The target is the putative catalytic core domain-containing protein of the NTP pyrophosphohydrolase MazG, from the Parcubacteria group.

Target sequence: MTLEEFQKFIDEQDAFFRSLGKSASERERVLARTVKLSEELGELCDEVLASQGFQRAGKMETRDQNGLGDEFADVAIVTFLLAKSMNVDIMAALDRKVKKIKEKHNKQLESGSVA

Starting binder sequence: GLEEVKAQMREVAKRFAELAKANPDMAPIVRIFAKLLREEFKSNIDLFNALVEEGDSPLILELRERLLKHMRKRADSFSDVVDTLEERAEARKQ

Co-folded model of the target and the binder:
Amino acid sequence: MTLEEFQKFIDEQDAFFRSLGKSASERERVLARTVKLSEELGELCDEVLASQGFQRAGKMETRDQNGLGDEFADVAIVTFLLAKSMNVDIMAALDRKVKKIKEKHNKQLESGSVA
Amino acid sequence: GLEEVKAQMREVAKRFAELAKANPDMAPIVRIFAKLLREEFKSNIDLFNALVEEGDSPLILELRERLLKHMRKRADSFSDVVDTLEERAEARKQ
Repeated sequence: MTLEEFQKFIDEQDAFFRSLGKSASERERVLARTVKLSEELGELCDEVLASQGFQRAGKMETRDQNGLGDEFADVAIVTFLLAKSMNVDIMAALDRKVKKIKEKHNKQLESGSVA
Repeated sequence: GLEEVKAQMREVAKRFAELAKANPDMAPIVRIFAKLLREEFKSNIDLFNALVEEGDSPLILELRERLLKHMRKRADSFSDVVDTLEERAEARKQ
């Protein structure tokens, strides 16, 4: 799956949530997705910490082999949905940020600095 | 509500602080978790206050309750972390 295909899924998913018949203002949708992002990040953190032995193993017993990957995916999906609610072109933002990081690393290598 | 969650967070933070004081060799890792606890709860408290400012629509009231439930679960998660680190500290004294 390409990033463009992922964005198309996000556009479709956003449209689906809007079609469910509940009337929410755009501000309420932004706040709901912000709460959802906090929830999904917490779940990801729990999975990571459990995998590293910082939480009790008994709570991991019901999780399947794809549980950690699903938590990463959930955070990514909600992040893109929130960006869409904020009218942020997240694809353009990613392109700009990646270019800035690459330029910073190239300057560090040219100056003899180690990153 | 929110004050109960704040009290729960403060109790867990106190346990991290006491663990770091009693176990200098573990203090760097313990301080990382203490910092994460404080920053995460500050962010969620700010979000809760934003939901309060937004008003009392059925959706907003639902989001407040979801966020409080989430924050309680997060405090429990940090309590599990400090439990685990306390167990490690006790095992090392043997």

All structures and outcomes here are model predictions, untested by experiment.

The first mutant of the binder, L47->Y + E54->Q, has a predicted interface far worse than that of the template, the best design so far. In the template's helix 2, L47 rests against target T34 and V35, while E54 lies against target L31 and forms a salt bridge with R27. The mutant cannot be placed confidently, so its contacts offer no explanation.

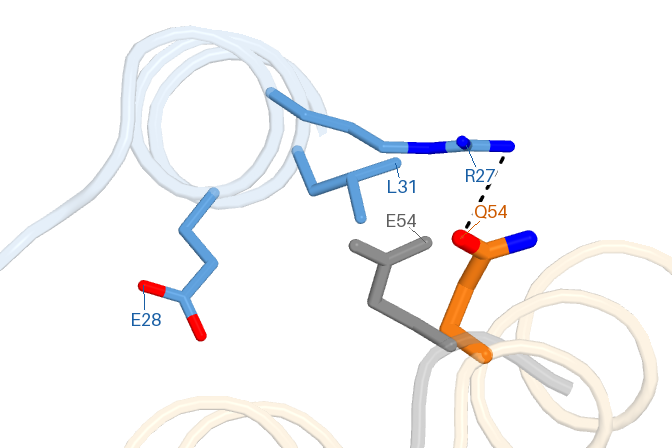
Binder edit E54->Q near target R27, E28 and L31, with the old side chain gray, the new one orange and target residues blue. Dashes in these pictures mark polar contacts in a single prediction; the description keeps to bonds found in a majority of the models.

R66->M + V81->I, both in helix 3, renders the binder less potent in the prediction. Neutral methionine cannot replace the salt bridge from R66 to target E39 and only grazes that residue. Isoleucine meets target Q55 as valine does, making the lost charge pair the likelier cause.

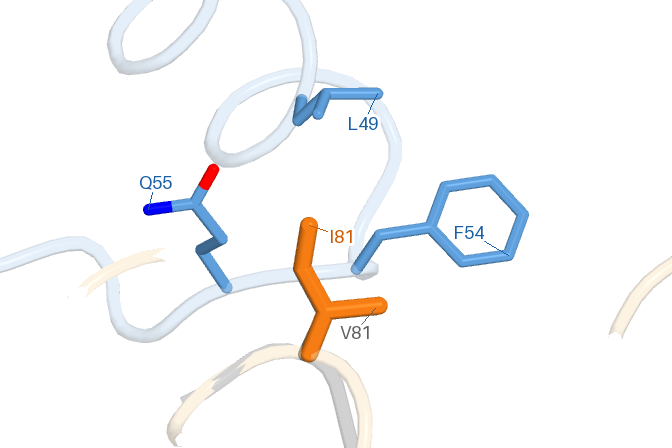
V81->I beside target L49, F54 and Q55.

When introduced into helix 3, I60->P + H70->Y is predicted to impair binding severely. In the template, I60 touches target E28, while H70 fits against target S38 and E39, hydrogen bonding to the side chain and backbone of S38. No reliable pose emerges for the mutant. Proline may disrupt the helix, and tyrosine may be too large.

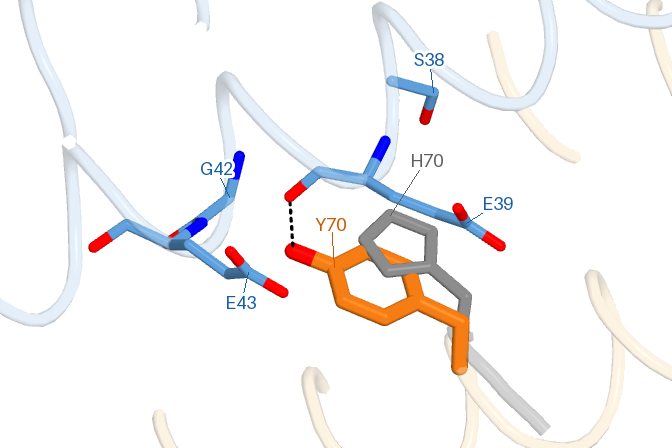
H70->Y with target S38, E39, G42 and E43.

By the model's reckoning, H70->Y + R88->F gives a much weaker binder than the template. Besides replacing the histidine, it removes a helix 3 arginine that covers target F54 and hydrogen bonds to the backbone of G53. Again the pose is uncertain. The recurrence casts suspicion on Y70 without isolating it.

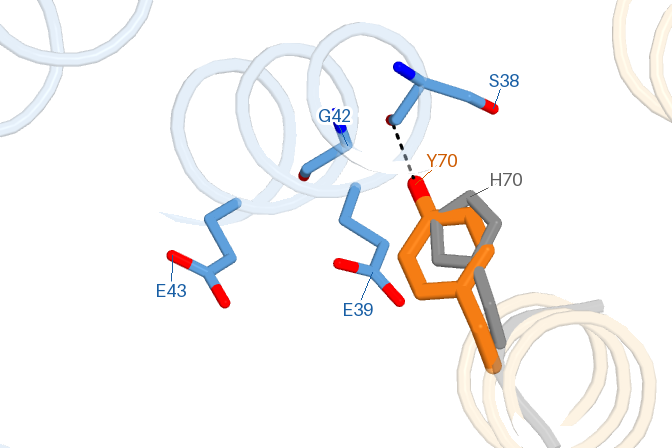
H70->Y and target residues S38, E39, G42 and E43.

Compared with the template, the mutant carrying V5->A + I32->A + T84->V shows a predicted gain in affinity. Positions 5 and 32, in helices 1 and 2, have no lasting target contact before or after. In helix 3, V84 gives up threonine's hydrogen bond to the backbone of target F54, but keeps the packing and adds Q55. A nonpolar side chain may suit this aromatic neighborhood, though the alanines could contribute indirectly. This mutant becomes the template.

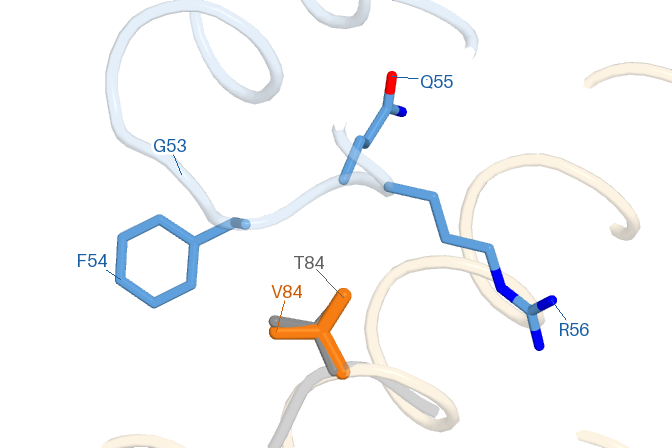
T84->V next to target G53, F54, Q55 and R56.

The modeled complex suggests that E54->V + R66->T + H70->Y greatly loosens binding. Salt bridges to target R27 and E39 disappear, and Y70 keeps the hydrogen bond to the backbone of target S38 but loses the one to its side chain. Relief of the like-charge approaches of binder E54 to target E28 and binder R66 to target K36 apparently does not compensate.

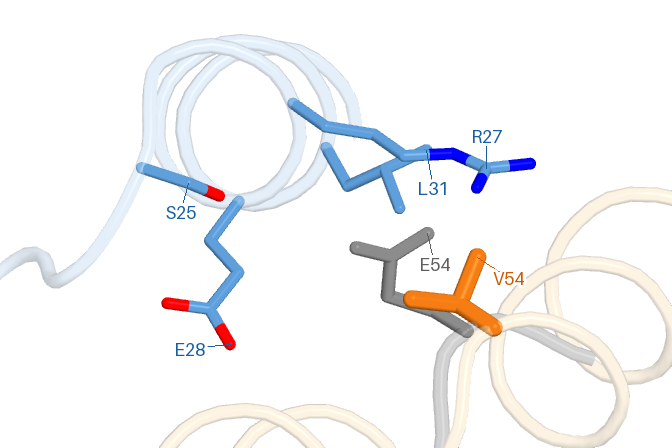
E54->V with target S25, R27, E28 and L31.

The predicted interface for A50->I + R66->Y + S77->T is far worse than the template's. In helix 2, I50 only brushes target L31, as alanine does. In helix 3, T77 preserves serine's hydrogen bond to target D46 and adds packing. Y66 lies against target V35 and E39 but exchanges the salt bridge for a hydrogen bond. That exchange may be costly, as may the contacts lost by binder I29 and I60.

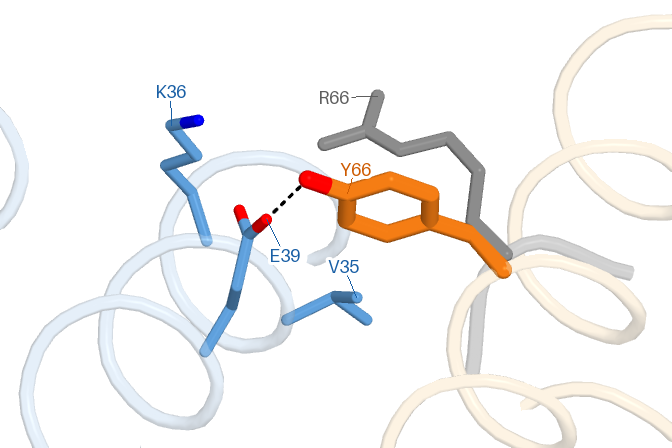
R66->Y facing target V35, K36 and E39.

L47->Y + S57->T + L85->G is expected to make the binder less potent. Y47 retains target T34 and V35 and reaches L31, hydrogen bonding to its backbone. Loop residue 57 keeps its hydrogen bond to target E28. However, G85 abandons target F54, and binder N44 and H70 each lose a hydrogen bond to target S38. The bulky tyrosine may shift the interface, and glycine may destabilize helix 3.

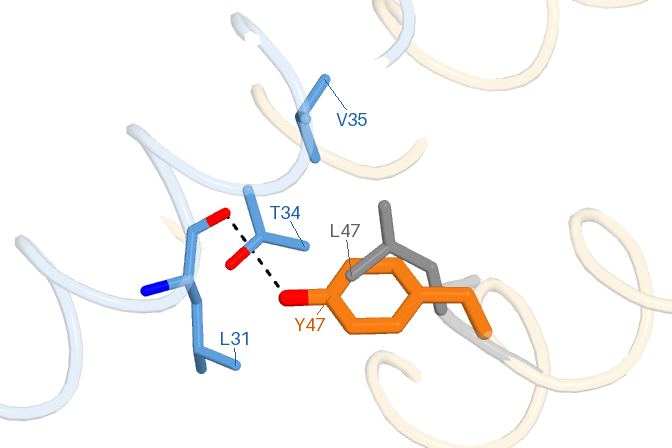
L47->Y against target L31, T34 and V35.

Introducing F33->E + N44->D + I60->R sharply impairs predicted binding. In helix 2, D44 preserves asparagine's hydrogen bond to target S38, but E33 loses the packing of phenylalanine against target L49 and F54. R60 gains a salt bridge to target E28, which seemingly cannot offset replacing a hydrophobic contact with a charge.

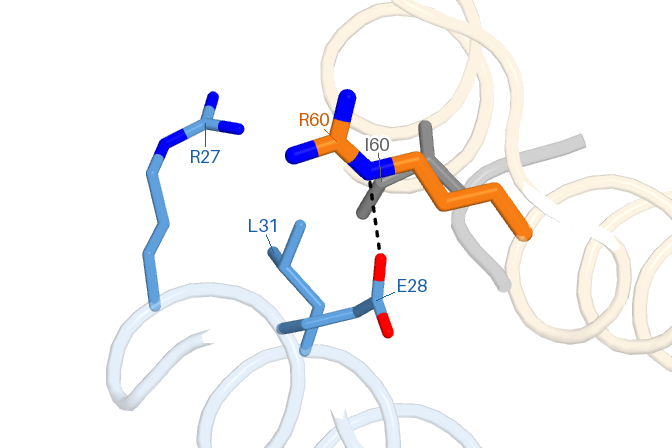
I60->R near target R27, E28 and L31.

The model rates F33->L + L59->W + R66->M a much weaker binder than the template. L33 leaves target F54 and scarcely reaches L49, while M66 forfeits the salt bridge to target E39. In helix 3, W59 trades leucine's contact with target E28 for K22, S23 and A32, and binder S57 loses its hydrogen bond to E28. Tryptophan's new contacts appear insufficient to cover these losses.

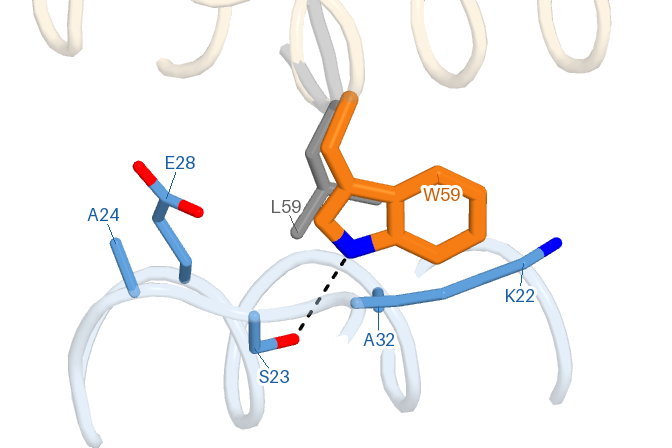
L59->W with target K22, S23, A24, E28 and A32.

Relative to the template, L36->F + L85->Q brings a computed gain in affinity. In helix 2, F36 just reaches target C45, where leucine makes no stable contact. Q85 retains only a glancing touch on target F54, and binder I29 also draws away from it. These contacts do not explain the gain, and neither edit can be credited alone. The mutant becomes the template.

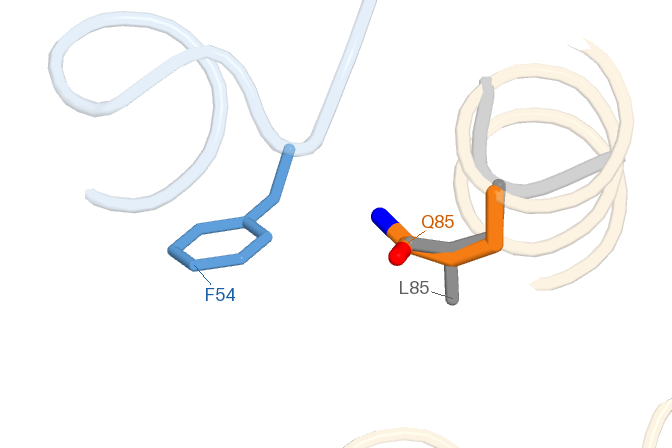
L85->Q beside target F54.

Modeling suggests that I29->V + E54->T leaves binding essentially unchanged, so the template stays. Shortening residue 29, in helix 2, removes only a marginal contact with target F54. T54 still lies against target R27 and L31, losing both the salt bridge to R27 and the like charge near E28. These effects may cancel, which suggests that the position 54 edits are not the main trouble in the earlier mutants.

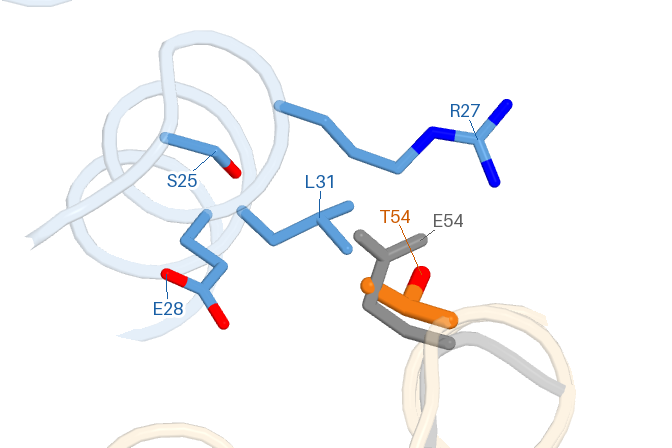
E54->T with target S25, R27, E28 and L31.

The predicted interface for S77->T + D80->E + V84->T is worse than the template's. T77 again holds target D46. In helix 3, E80 exchanges aspartate's salt bridge and backbone hydrogen bond with target R56 for bonds to Q55 and K59. T84 regains its hydrogen bond to the backbone of target F54, while binder V81 loses target Q55. The result fits a preference for valine at 84 without establishing it.

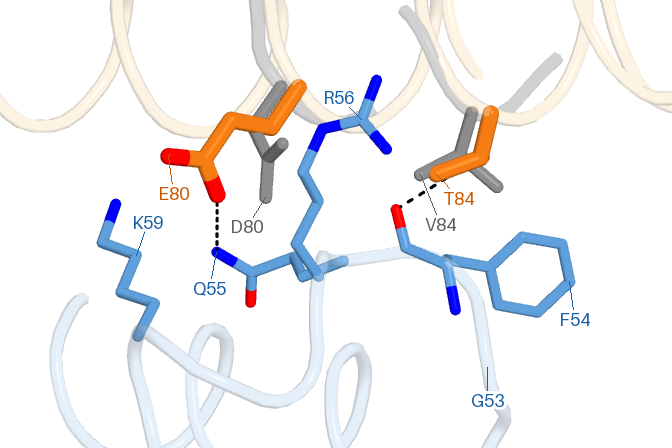
D80->E and V84->T among target G53, F54, Q55, R56 and K59.

L37->F + F48->Y + D80->E leaves the binder's predicted potency about the same. The two helix 2 positions make no persistent target contact in either form. E80 rests on target R56 without the salt bridge, suggesting that this charge pair is dispensable. The template is retained.

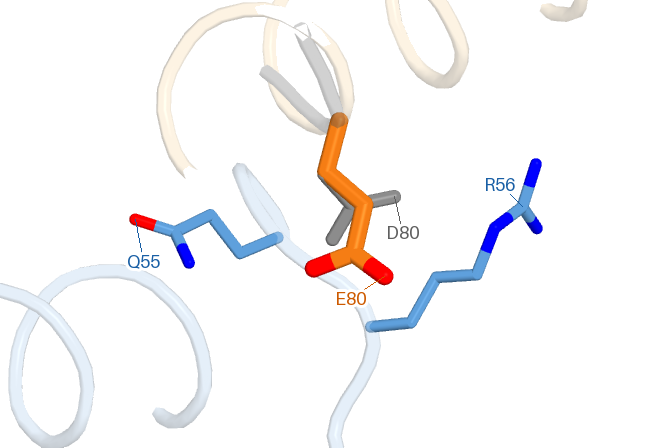
D80->E near target Q55 and R56.

In this binder, L2->Y + H70->V + Q85->L is predicted to impair binding greatly. Position 2, in helix 1, stays clear of the target, and L85 restores packing on target F54. V70 touches target E39 but cannot make histidine's hydrogen bonds to S38. Their loss is a plausible cause, although the mutant also undoes an edit from the latest improvement.

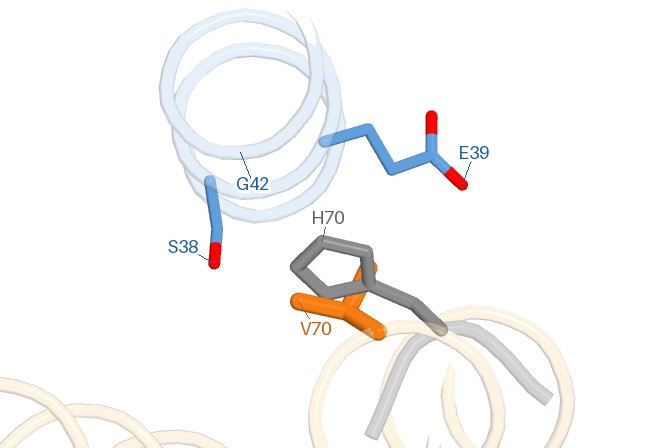
H70->V facing target S38, E39 and G42.

By the model's estimate, A13->L + D80->E is about as good a binder as the template. Position 13, in helix 1, remains off the interface. E80 lies against target Q55 and R56, keeping the hydrogen bond to the R56 backbone but losing the salt bridge. Either acidic side chain seems tolerable here, and the edits are not carried forward.

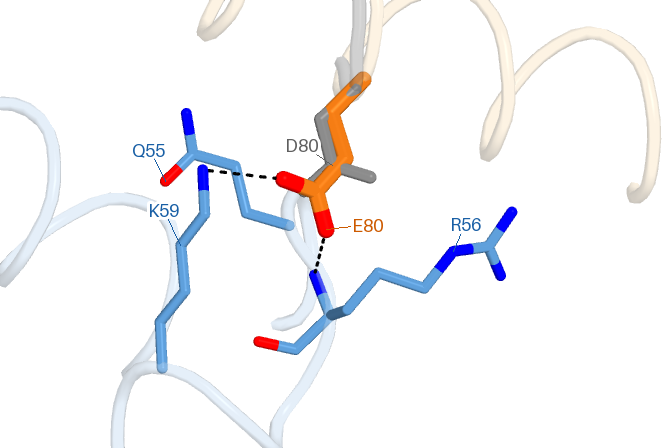
D80->E with target Q55, R56 and K59.

The best design carries V5->A + I32->A + L36->F + T84->V + L85->Q. It has a confidently modeled interface and is predicted to bind far better than the starting design.

Final binder sequence: GLEEAKAQMREVAKRFAELAKANPDMAPIVRAFAKFLREEFKSNIDLFNALVEEGDSPLILELRERLLKHMRKRADSFSDVVDVQEERAEARKQ

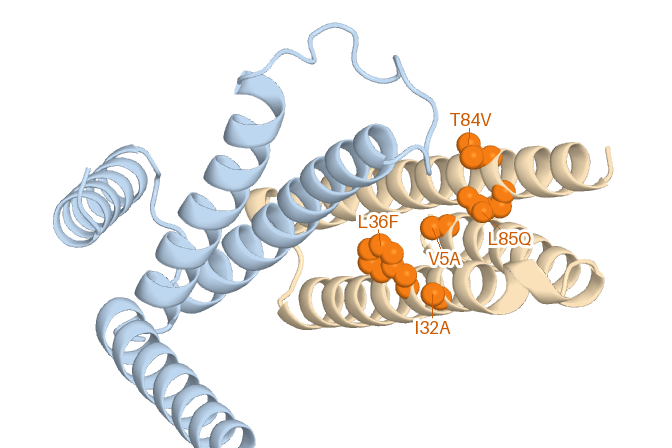
The whole final complex, with the target pale blue, the binder pale orange and side chains that differ from the start as orange spheres.

Against this target, the predictions favor a binder that meets the acidic helix face with polar side chains from helix 3: H70 hydrogen bonding to target S38, R66 pairing with target E39, and R74 and S77 holding target D46. Every mutant replacing H70 or R66 fares worse, though always alongside other edits, and R74 is never varied.

Around these, the favored design places nonpolar side chains: F33 against target L49 and F54, L47 on target T34 and V35, L51 on target L31, L63 on target A32 and V35, and V84 on target F54 and Q55. Binder N44 and S57 add hydrogen bonds to target S38 and E28. The salt bridges from binder positions 54 and 80 appear optional, and position 85 accepts glutamine in company with F36.

The predictions argue against tyrosine or valine at 70, neutral residues at 66, a smaller or charged residue at 33 and, more tentatively, tyrosine at 47 or proline within helix 3. New contacts elsewhere do not appear to repay the loss of these central interactions.